A nanobody against a Psychrobacter glutaredoxin family protein

The surface this nanobody covers on its target, a glutaredoxin family protein from Psychrobacter, is part helix and part loop. The helices present a histidine, a leucine, a glutamate and neighbouring methionines, while the loops add a cysteine, threonines and other small or hydrophobic residues.

The target sequence is: MHNDNSIKTLRNRVVAARPDLGNIENIDQWWLLGTTGCHLCDVATQLLTQFQAVQPITYQYVDIADFDESLMMEFATSIPVLLTKTQRLDYPFSVMDLQQLLAS

The starting nanobody is: QVQLVETGGGLVQPGGSLKLSCAASGSISDFNFIGWYRQAPGKQRELVATMRKSGRTYSEDSVKGRFTISRDNAKNTVYLQMNSLKPEDTAVYYCNAIRWDELRENYWGQGTQVTVSS

In silico complex, binder last:
């Protein structure tokens, strides 16, 4: 996992590309970074939807195609990426990894 | 598996031009991103130019207006036309291709040296 300073910088770059993610409804959600046509991103979405049904989390799908190329290429080889306020989790991740993320 | 092989590097004087080629061992038409990176001695590899599956291109500010990425799907080849070359363009240039289908696929070539010197 990346440290808090690098995550804060990365989140600020994401909000610059998607200002709506900086508002109060979205800033505390988990952000699932992916894009259309990404099979592993579909798998991660199914996992998070199942996890959300039994745990008190919310998440928003963030399409990296909305980013400028420099930012998009930070994620392009790692998607799906789960980005929270303090942590980054690159696929593969399991229910156990999500439980640990929630507890932290 | 897709193999990428770069050619076209060499020694060139400031203000000169080179055209790099990246030959792919298979079809490149379904790649989500294709691009060129470069790495100068002692520096990190940096993005130079990319092309999306749609054909939309991007070039970094340091090379904008001087370098143009293109492709020929019939030849499975990606190009980087480099004009108005400067000494700071001296680097190893790498071809990169990314495809998302069932797995994340990320391919790199071996690189080709470009040296800009009088």
């Amino acid at each position: 996992m990346h440290n808090d300073n690098s995550i804060k910088t990365l989140r600020n770059r994401v909000v610059a590309a998607r200002p709506d993610l900086g508002n109060i409804e979205n800033i505390d959600q988990w952000w699932l970074l992916g894009t259309t046509g990404c099979h592993l991103c579909d798998v991660a979405t199914q996992l998070l939807t199942q996890f959300q049904a039994v745990q008190p989390i919310t998440y928003q799908y963030v399409d990296i195609a909305d980013f400028d190329e420099s930012l998009m290429m930070e994620f392009a080889t790692s998607i799906p990426v789960l980005l929270t306020k303090t942590q980054r989790l690159d696929y593969p991740f399991s229910v156990m990894d999500l439980q640990q993320l929630l507890a932290s | 598996q897709v193999q990428l092989v770069e050619t076209g590097g060499g020694l060139v004087q400031p203000g000169g031009s080179l055209k790099l080629s990246c030959a792919a061992s298979g079809s490149i038409s379904d790649f989500n991103f294709i691009g060129w990176y470069r790495q100068a001695p002692g520096k990190q590899r940096e993005l130079v130019a990319t092309m999306r599956k749609s054909g939309r291109t991007y070039s970094e500010d340091s090379v904008k207006g001087r370098f143009t990425i293109s492709r020929d799907n019939a030849k499975n080849t990606v190009y980087l036309q480099m004009n108005s070359l400067k000494p700071e363009d001296t680097a190893v240039y790498y071809c990169n291709a990314i495809r998302w289908d069932e797995l994340r696929e990320n391919y790199w070539g071996q690189g080709t040296q470009v040296t800009v010197s009088s």

Numbering runs sequentially along each chain and follows no antibody scheme. Every structure and binding change here comes from computation, and none has been observed at the bench. Each candidate is built on the best design so far, which I call the reference, and compared with it.

The first candidate carries D101G in the binder's CDR3, where the aspartate's backbone hydrogen-bonds to the backbone of target H39. Introduce D101G and what you get is a predicted improvement in binding, so this becomes the reference. Glycine keeps the same bond, which needs no side chain. The loop may benefit from the extra flexibility or from shedding a charge.

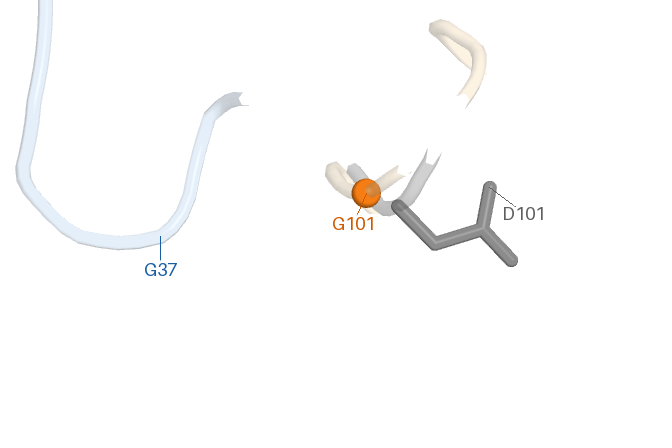
D101G beside target G37, with the old side chain gray, the new residue orange and the target blue. Dashes in these pictures mark polar contacts in a single prediction; the discussion ignores those that don't recur across predictions.

Next is R104P, also in CDR3. The arginine lies against target L40 and S78 and hydrogen-bonds to the target backbone at S78, I79 and Y91. Here's my read on R104P: a large predicted loss in affinity, and the reference stays. No reliable bound arrangement emerges. Proline cannot donate those bonds and also constrains the loop, either of which could matter.

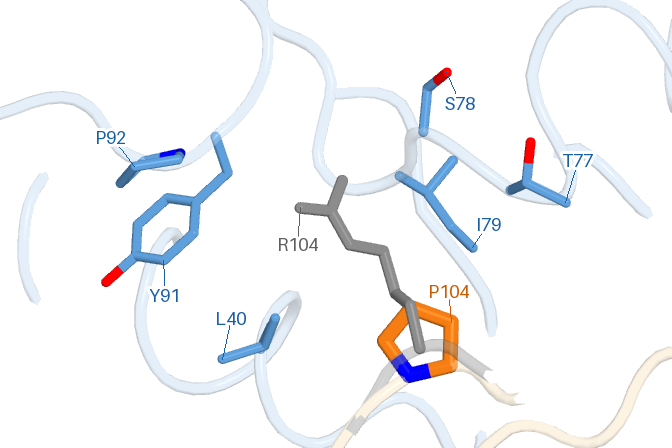
R104P among target L40, S78, I79 and Y91.

Y58F and N96K come together. Binder Y58, in CDR2, rests against target E69, and binder N96, in CDR3, grazes target M73. As long as this pair is included, the binder is expected to underperform the reference, so it is dropped. Its placement is uncertain, and I cannot separate losing a hydroxyl from putting a charge beside a methionine.

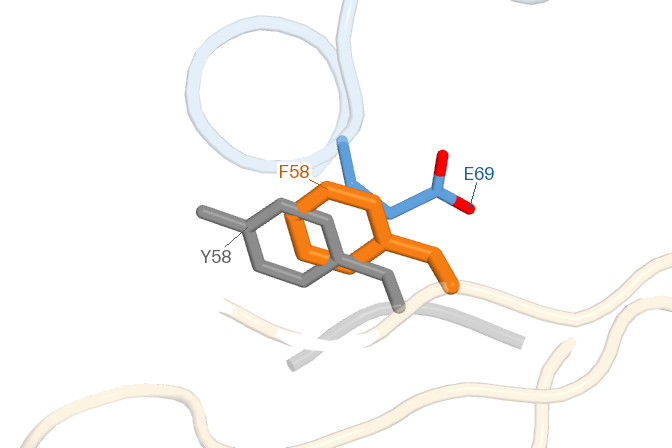
Y58F next to target E69.

Another candidate combines Y58V, N96D, G101D and R104I. In the reference, these positions respectively meet target E69, skim M73, bond to the H39 backbone and engage the loop around S78. Introduce them all and computed binding declines sharply, leaving the reference in place. There is no dependable complex to inspect, but undoing the helpful glycine and removing the arginine's hydrogen bonds are both plausible costs.

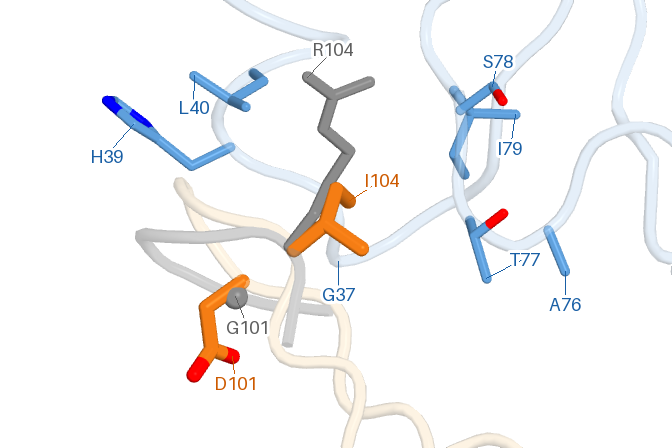
R104I and G101D laid onto the reference pose, near target G37, H39, L40, S78 and I79.

F33L and R104Y change the CDR1 phenylalanine lying on target M72 and the arginine bonded to the target backbone at S78, I79 and Y91. My read of the prediction is a large loss in affinity, and neither is kept. The binder finds no well-defined position. I suspect tyrosine cannot stand in for the guanidinium group, though F33L may contribute.

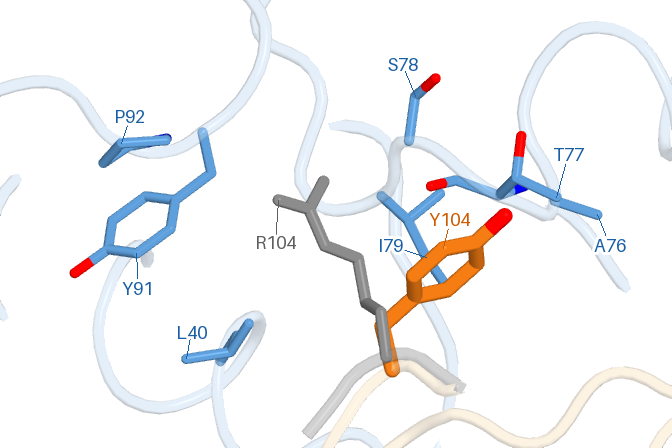
R104Y overlaid on the reference pose, with target L40, S78, I79 and Y91.

R52Y alters CDR2, where the arginine forms a salt bridge with target E69, hydrogen-bonds to the target backbone at A65 and F67, and leans on M72. With R52Y included, the binder is predicted to fall far behind the reference, which stands. The new geometry is unresolved, but tyrosine lacks both the positive charge and arginine's array of donors, a likely explanation.

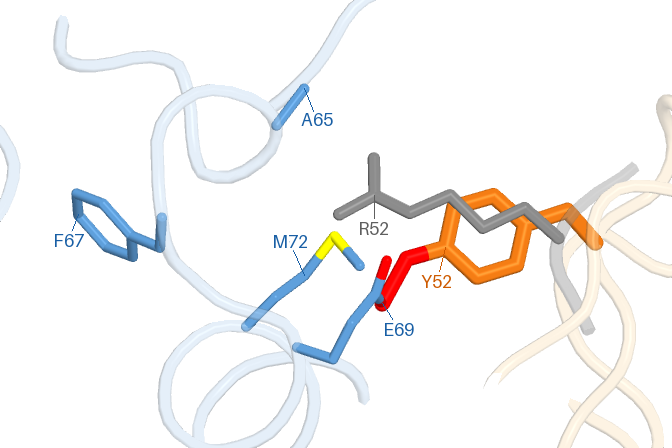
R52Y with target A65, F67, E69 and M72.

Now take F33W, T50Y, R52V and R104T. Binder F33 touches target M72, binder T50 brushes target E69, and the arginines hold the target's E69 region and S78 loop. Introduce this set and what you get is a steep decline in modelled binding, so it is discarded. No trustworthy pose results. Losing both arginines could be enough, and the bulkier aromatics cannot be judged separately.

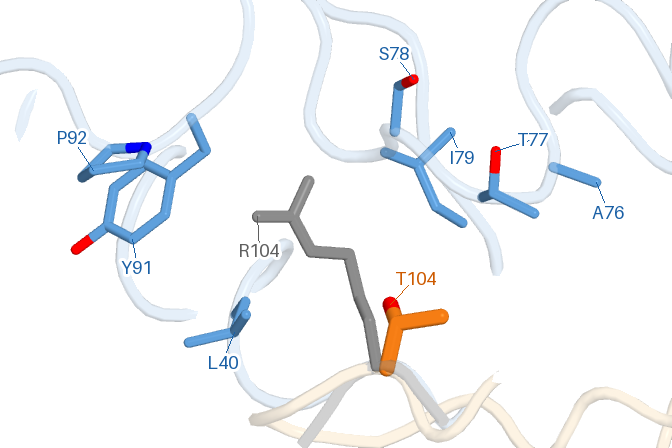
R104T placed on the reference pose, among target L40, T77, S78, I79 and Y91.

T50L and N96Y replace binder residues that only just reach target E69 and M73, respectively. Here's my read on the pair: a loss in predicted affinity, with the reference unchanged. The bound position is too uncertain to show new contacts. Both side chains grow, so crowding is possible, but I cannot assign it to either.

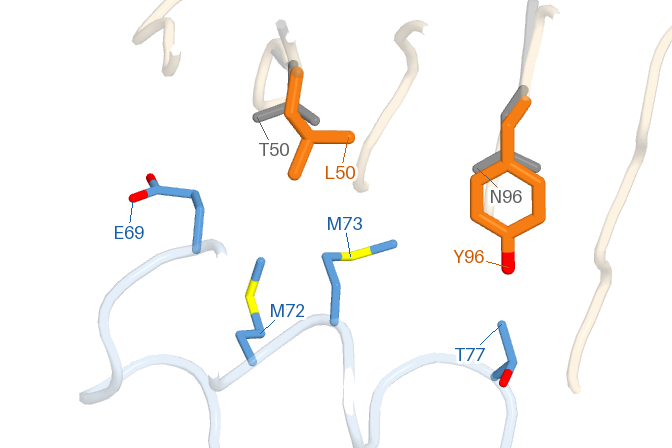
T50L and N96Y near target E69, M72, M73 and T77.

Y58W enlarges the CDR2 aromatic that sits against target E69. As long as Y58W is included, the binder is predicted to outbind the reference, and it is carried forward. Tryptophan stays on E69, while binder F33 and framework residue L47 both gain contact with target M73. The broader ring may seat this face of the nanobody more snugly on the helix.

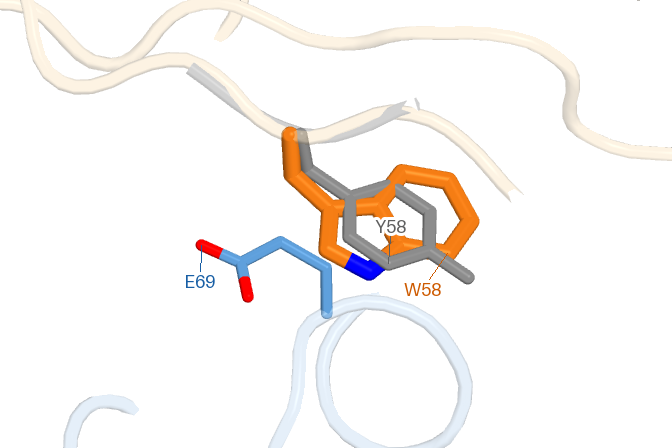
Y58W against target E69.

F33N and T50I follow. Binder F33 now covers target M72 and M73, while binder T50 hardly reaches target E69. Introduce both and predicted binding declines, so neither is retained. N33 keeps M73 but loses M72, and I50 meets E69 and M73. Binder R52 and I98 also gain packing against target E69 and A76, respectively. Those additions may fail to repay the loss of hydrophobic cover over the methionines.

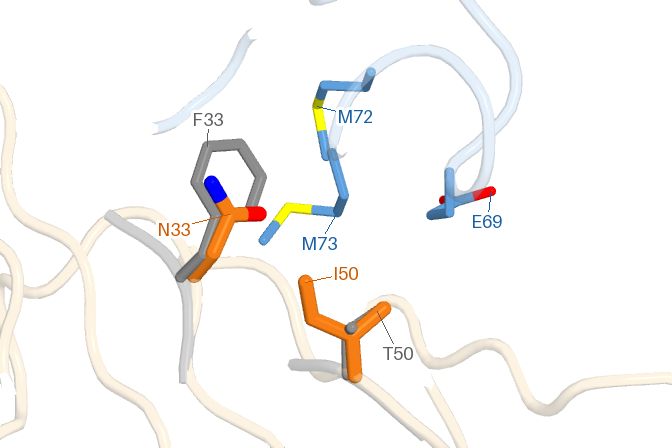
F33N and T50I with target E69, M72 and M73.

F33I and I34L change adjacent CDR1 residues, the first lying on target M72 and M73, the second making no consistent target contact. My read here is a gain in computed affinity, and the pair joins the reference. I33 touches both methionines and L34 stays off the target. The contacts don't explain the gain, which could come from either substitution.

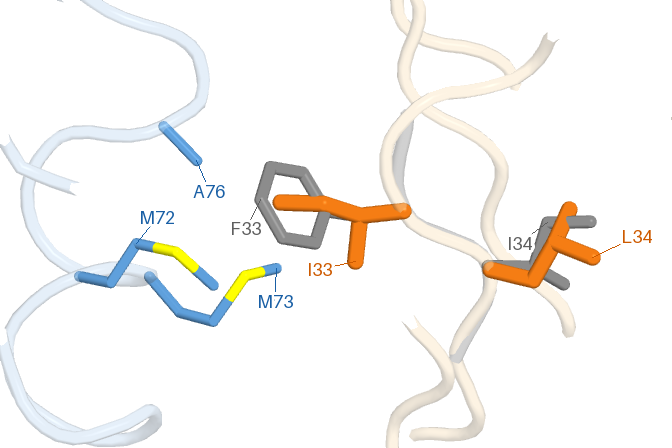
F33I and I34L near target M72, M73 and A76.

I98L and N106D alter CDR3 residues that both rest on target T77. With these included, the binder is expected to underperform the reference badly, and they are set aside. Both still touch T77, and L98 adds target A76. Binder R104 gains a bond to the T77 backbone but loses target L40 and Y91. A differently branched side chain or a partly buried carboxylate might fit poorly here, though the contacts alone don't settle it.

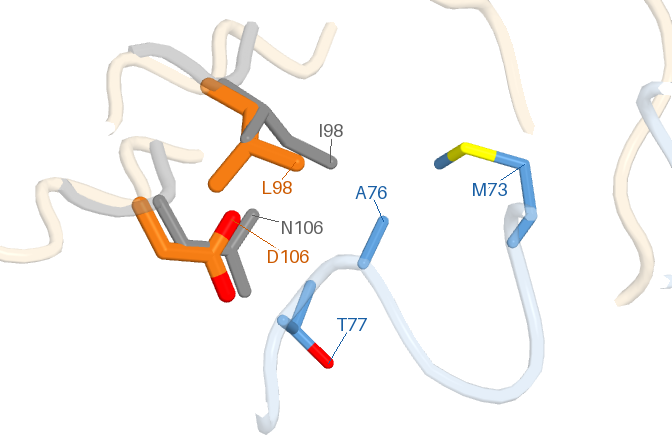
I98L and N106D around target M73, A76 and T77.

I98R changes the same isoleucine on target T77, this time alone. Introduce I98R and what you get is a large predicted decline in binding, so isoleucine stays. The complex cannot be placed with confidence. A long, charged side chain is probably hard to accommodate where a compact hydrophobic one sat.

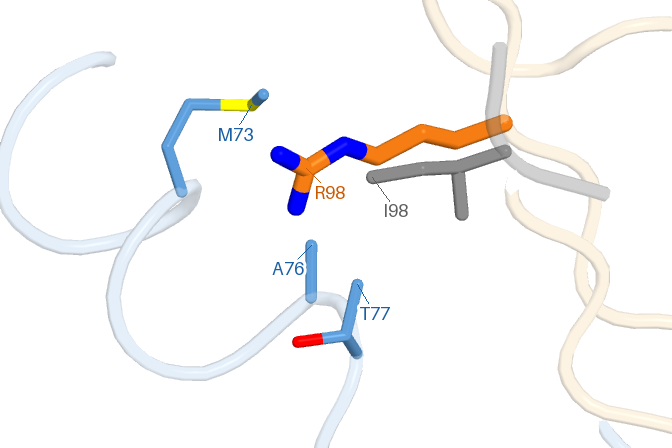
I98R beside target M73, A76 and T77.

The next candidate carries D30S, N32D, E102Y and N106V. Binder D30 and N32, in CDR1, have no stable target contact, while in CDR3, E102 lies on target H39 and N106 on target T77. Here's my read on the set: a predicted gain in affinity, making it the reference. Y102 and V106 keep those partners, and S30 and D32 remain off the target. Binder T50 gains target M73, and binder I98 gains target A76. Binder R104 again trades target L40 and Y91 for the T77 backbone, so that shift need not be harmful. Valine may suit the threonine's methyl group, and tyrosine the histidine ring, but no single substitution can take the credit.

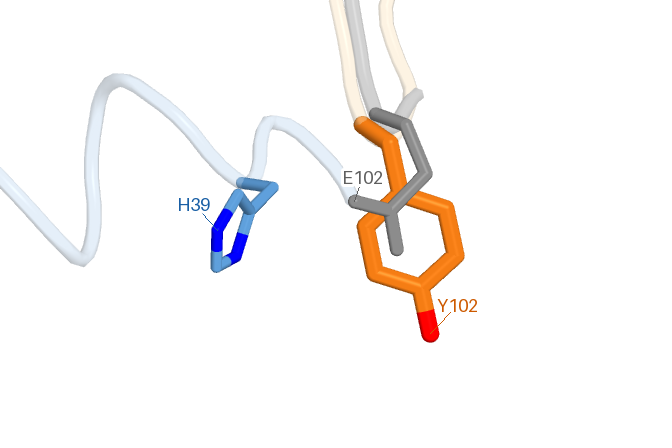
E102Y against target H39.

R52G removes the binder side chain that pairs with target E69, lies on M72 and bonds to the backbone of A65 and F67. As long as R52G is included, the binder is predicted to trail far behind the reference, which is retained. Glycine makes no lasting target contact, and binder R104 regaining its bond to target Y91 does not compensate. As with R52Y, the likely cost is a lost polar anchor.

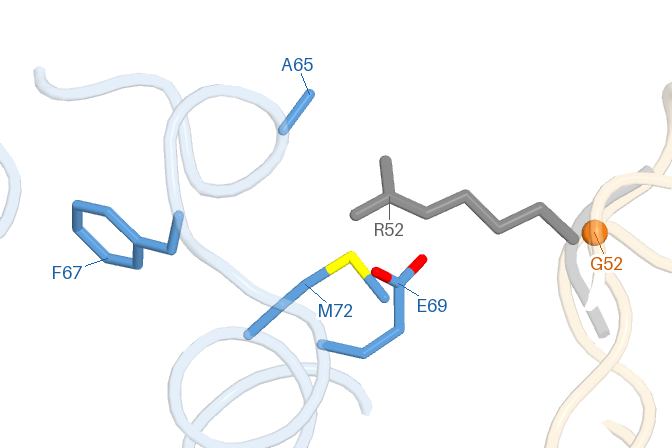
R52G with target A65, F67, E69 and M72.

T50A and G101E change the threonine now touching target M73 and the glycine bonded to the backbone of target H39. Introduce them and modelled binding declines, so both are dropped. A50 loses steady contact, and E101 only skims target G37 and H39. Binder W100 takes over the H39 backbone bond, binder Y102 leaves H39, and binder R104 regains target Y91. An acid at binder position 101 may be unwelcome, as the original aspartate suggests, but T50A could share the blame.

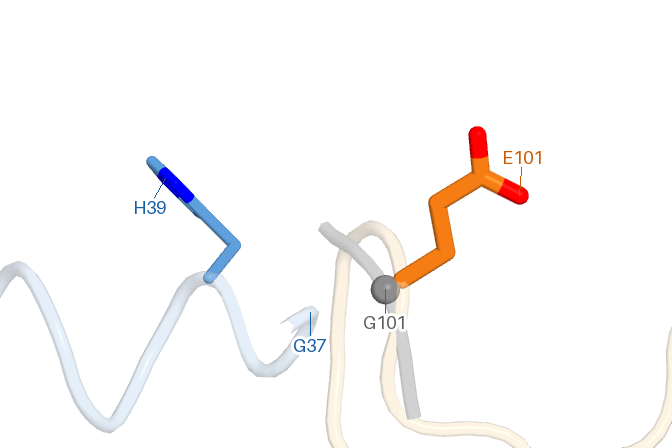
G101E near target G37 and H39.

R104Y now appears alone, replacing an arginine that lies along target T77 and S78 and bonds to the backbone of T77, S78 and I79. My read is a large loss in predicted affinity, and the reference holds. Tyrosine keeps only the packing on T77, and binder I98 loses target A76. This points to the arginine's hydrogen bonds as the important feature.

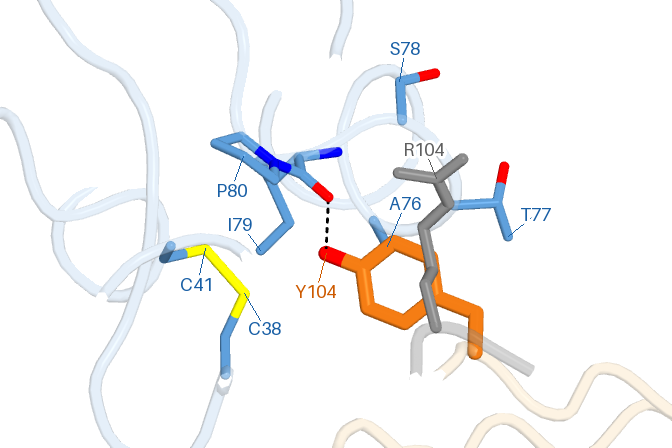
R104Y among target C38, A76, T77, S78, I79 and P80.

R52K puts lysine in place of the arginine engaging target E69, M72 and the backbone of A65 and F67. With R52K included, the binder is expected to underperform the reference, so arginine stays. Lysine keeps the salt bridge and M72 but loses the backbone bonds. Binder T50 gains packing and a hydrogen bond with E69, while binder R56 loses its salt bridge there. The predicted penalty is milder than for tyrosine or glycine, suggesting that a long cation does part of arginine's job.

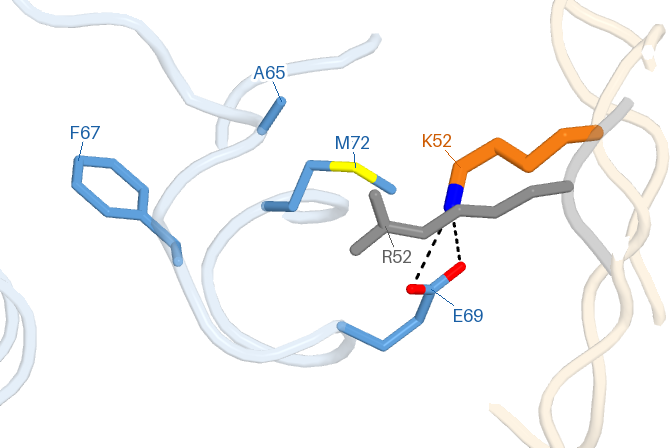
R52K with target A65, F67, E69 and M72.

Y102K replaces the CDR3 tyrosine resting on target H39. Introduce Y102K and what you get is no real shift in predicted binding, and the reference keeps its tyrosine. Lysine also lies against H39, presumably through its aliphatic stem, so a ring seems unnecessary here.

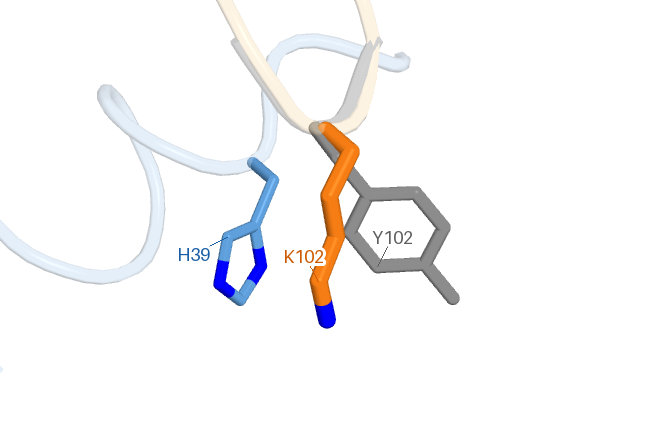
Y102K against target H39.

The best design overall carries D30S, N32D, F33I, I34L, Y58W, D101G, E102Y and N106V. It is predicted to bind far better than the starting nanobody, and its interface is modelled with confidence.

Its sequence is: QVQLVETGGGLVQPGGSLKLSCAASGSISSFDILGWYRQAPGKQRELVATMRKSGRTWSEDSVKGRFTISRDNAKNTVYLQMNSLKPEDTAVYYCNAIRWGYLREVYWGQGTQVTVSS

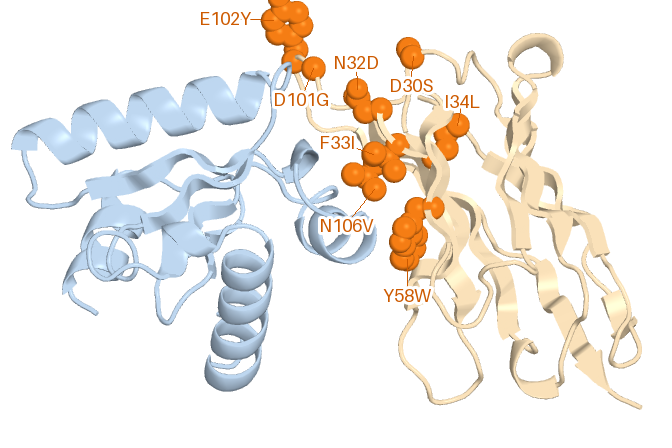
The whole final complex, with the target pale blue, the binder pale orange and side chains that differ from the start as orange spheres.

What the predictions favor most clearly is arginine at binder positions 52 and 104. R52 pairs with target E69 while bonding to the backbone of A65 and F67, and R104 bonds to the target backbone from T77 to I79. Every candidate replacing either fares worse, even with lysine at 52. Binder W100 spreads over target T35, C38, I64, A76 and I79 and looks central, although no substitution tests it.

Around these, the predictions favor tryptophan at binder position 58, against target E69 and S70, and glycine at 101, by the target H39 backbone. They also lean toward hydrophobic side chains at binder position 33, over the target methionines, and at 98 and 106, over target T77. Isoleucine, isoleucine and valine fill those places, though the evidence for 33 and 106 comes only from combined substitutions. Binder position 102 accepts tyrosine or lysine. Besides losing an anchoring arginine, the things to avoid are arginine at 98, an acid at 101 and, less certainly, a polar residue at 33, an acid at 106, or added charge or bulk at 96.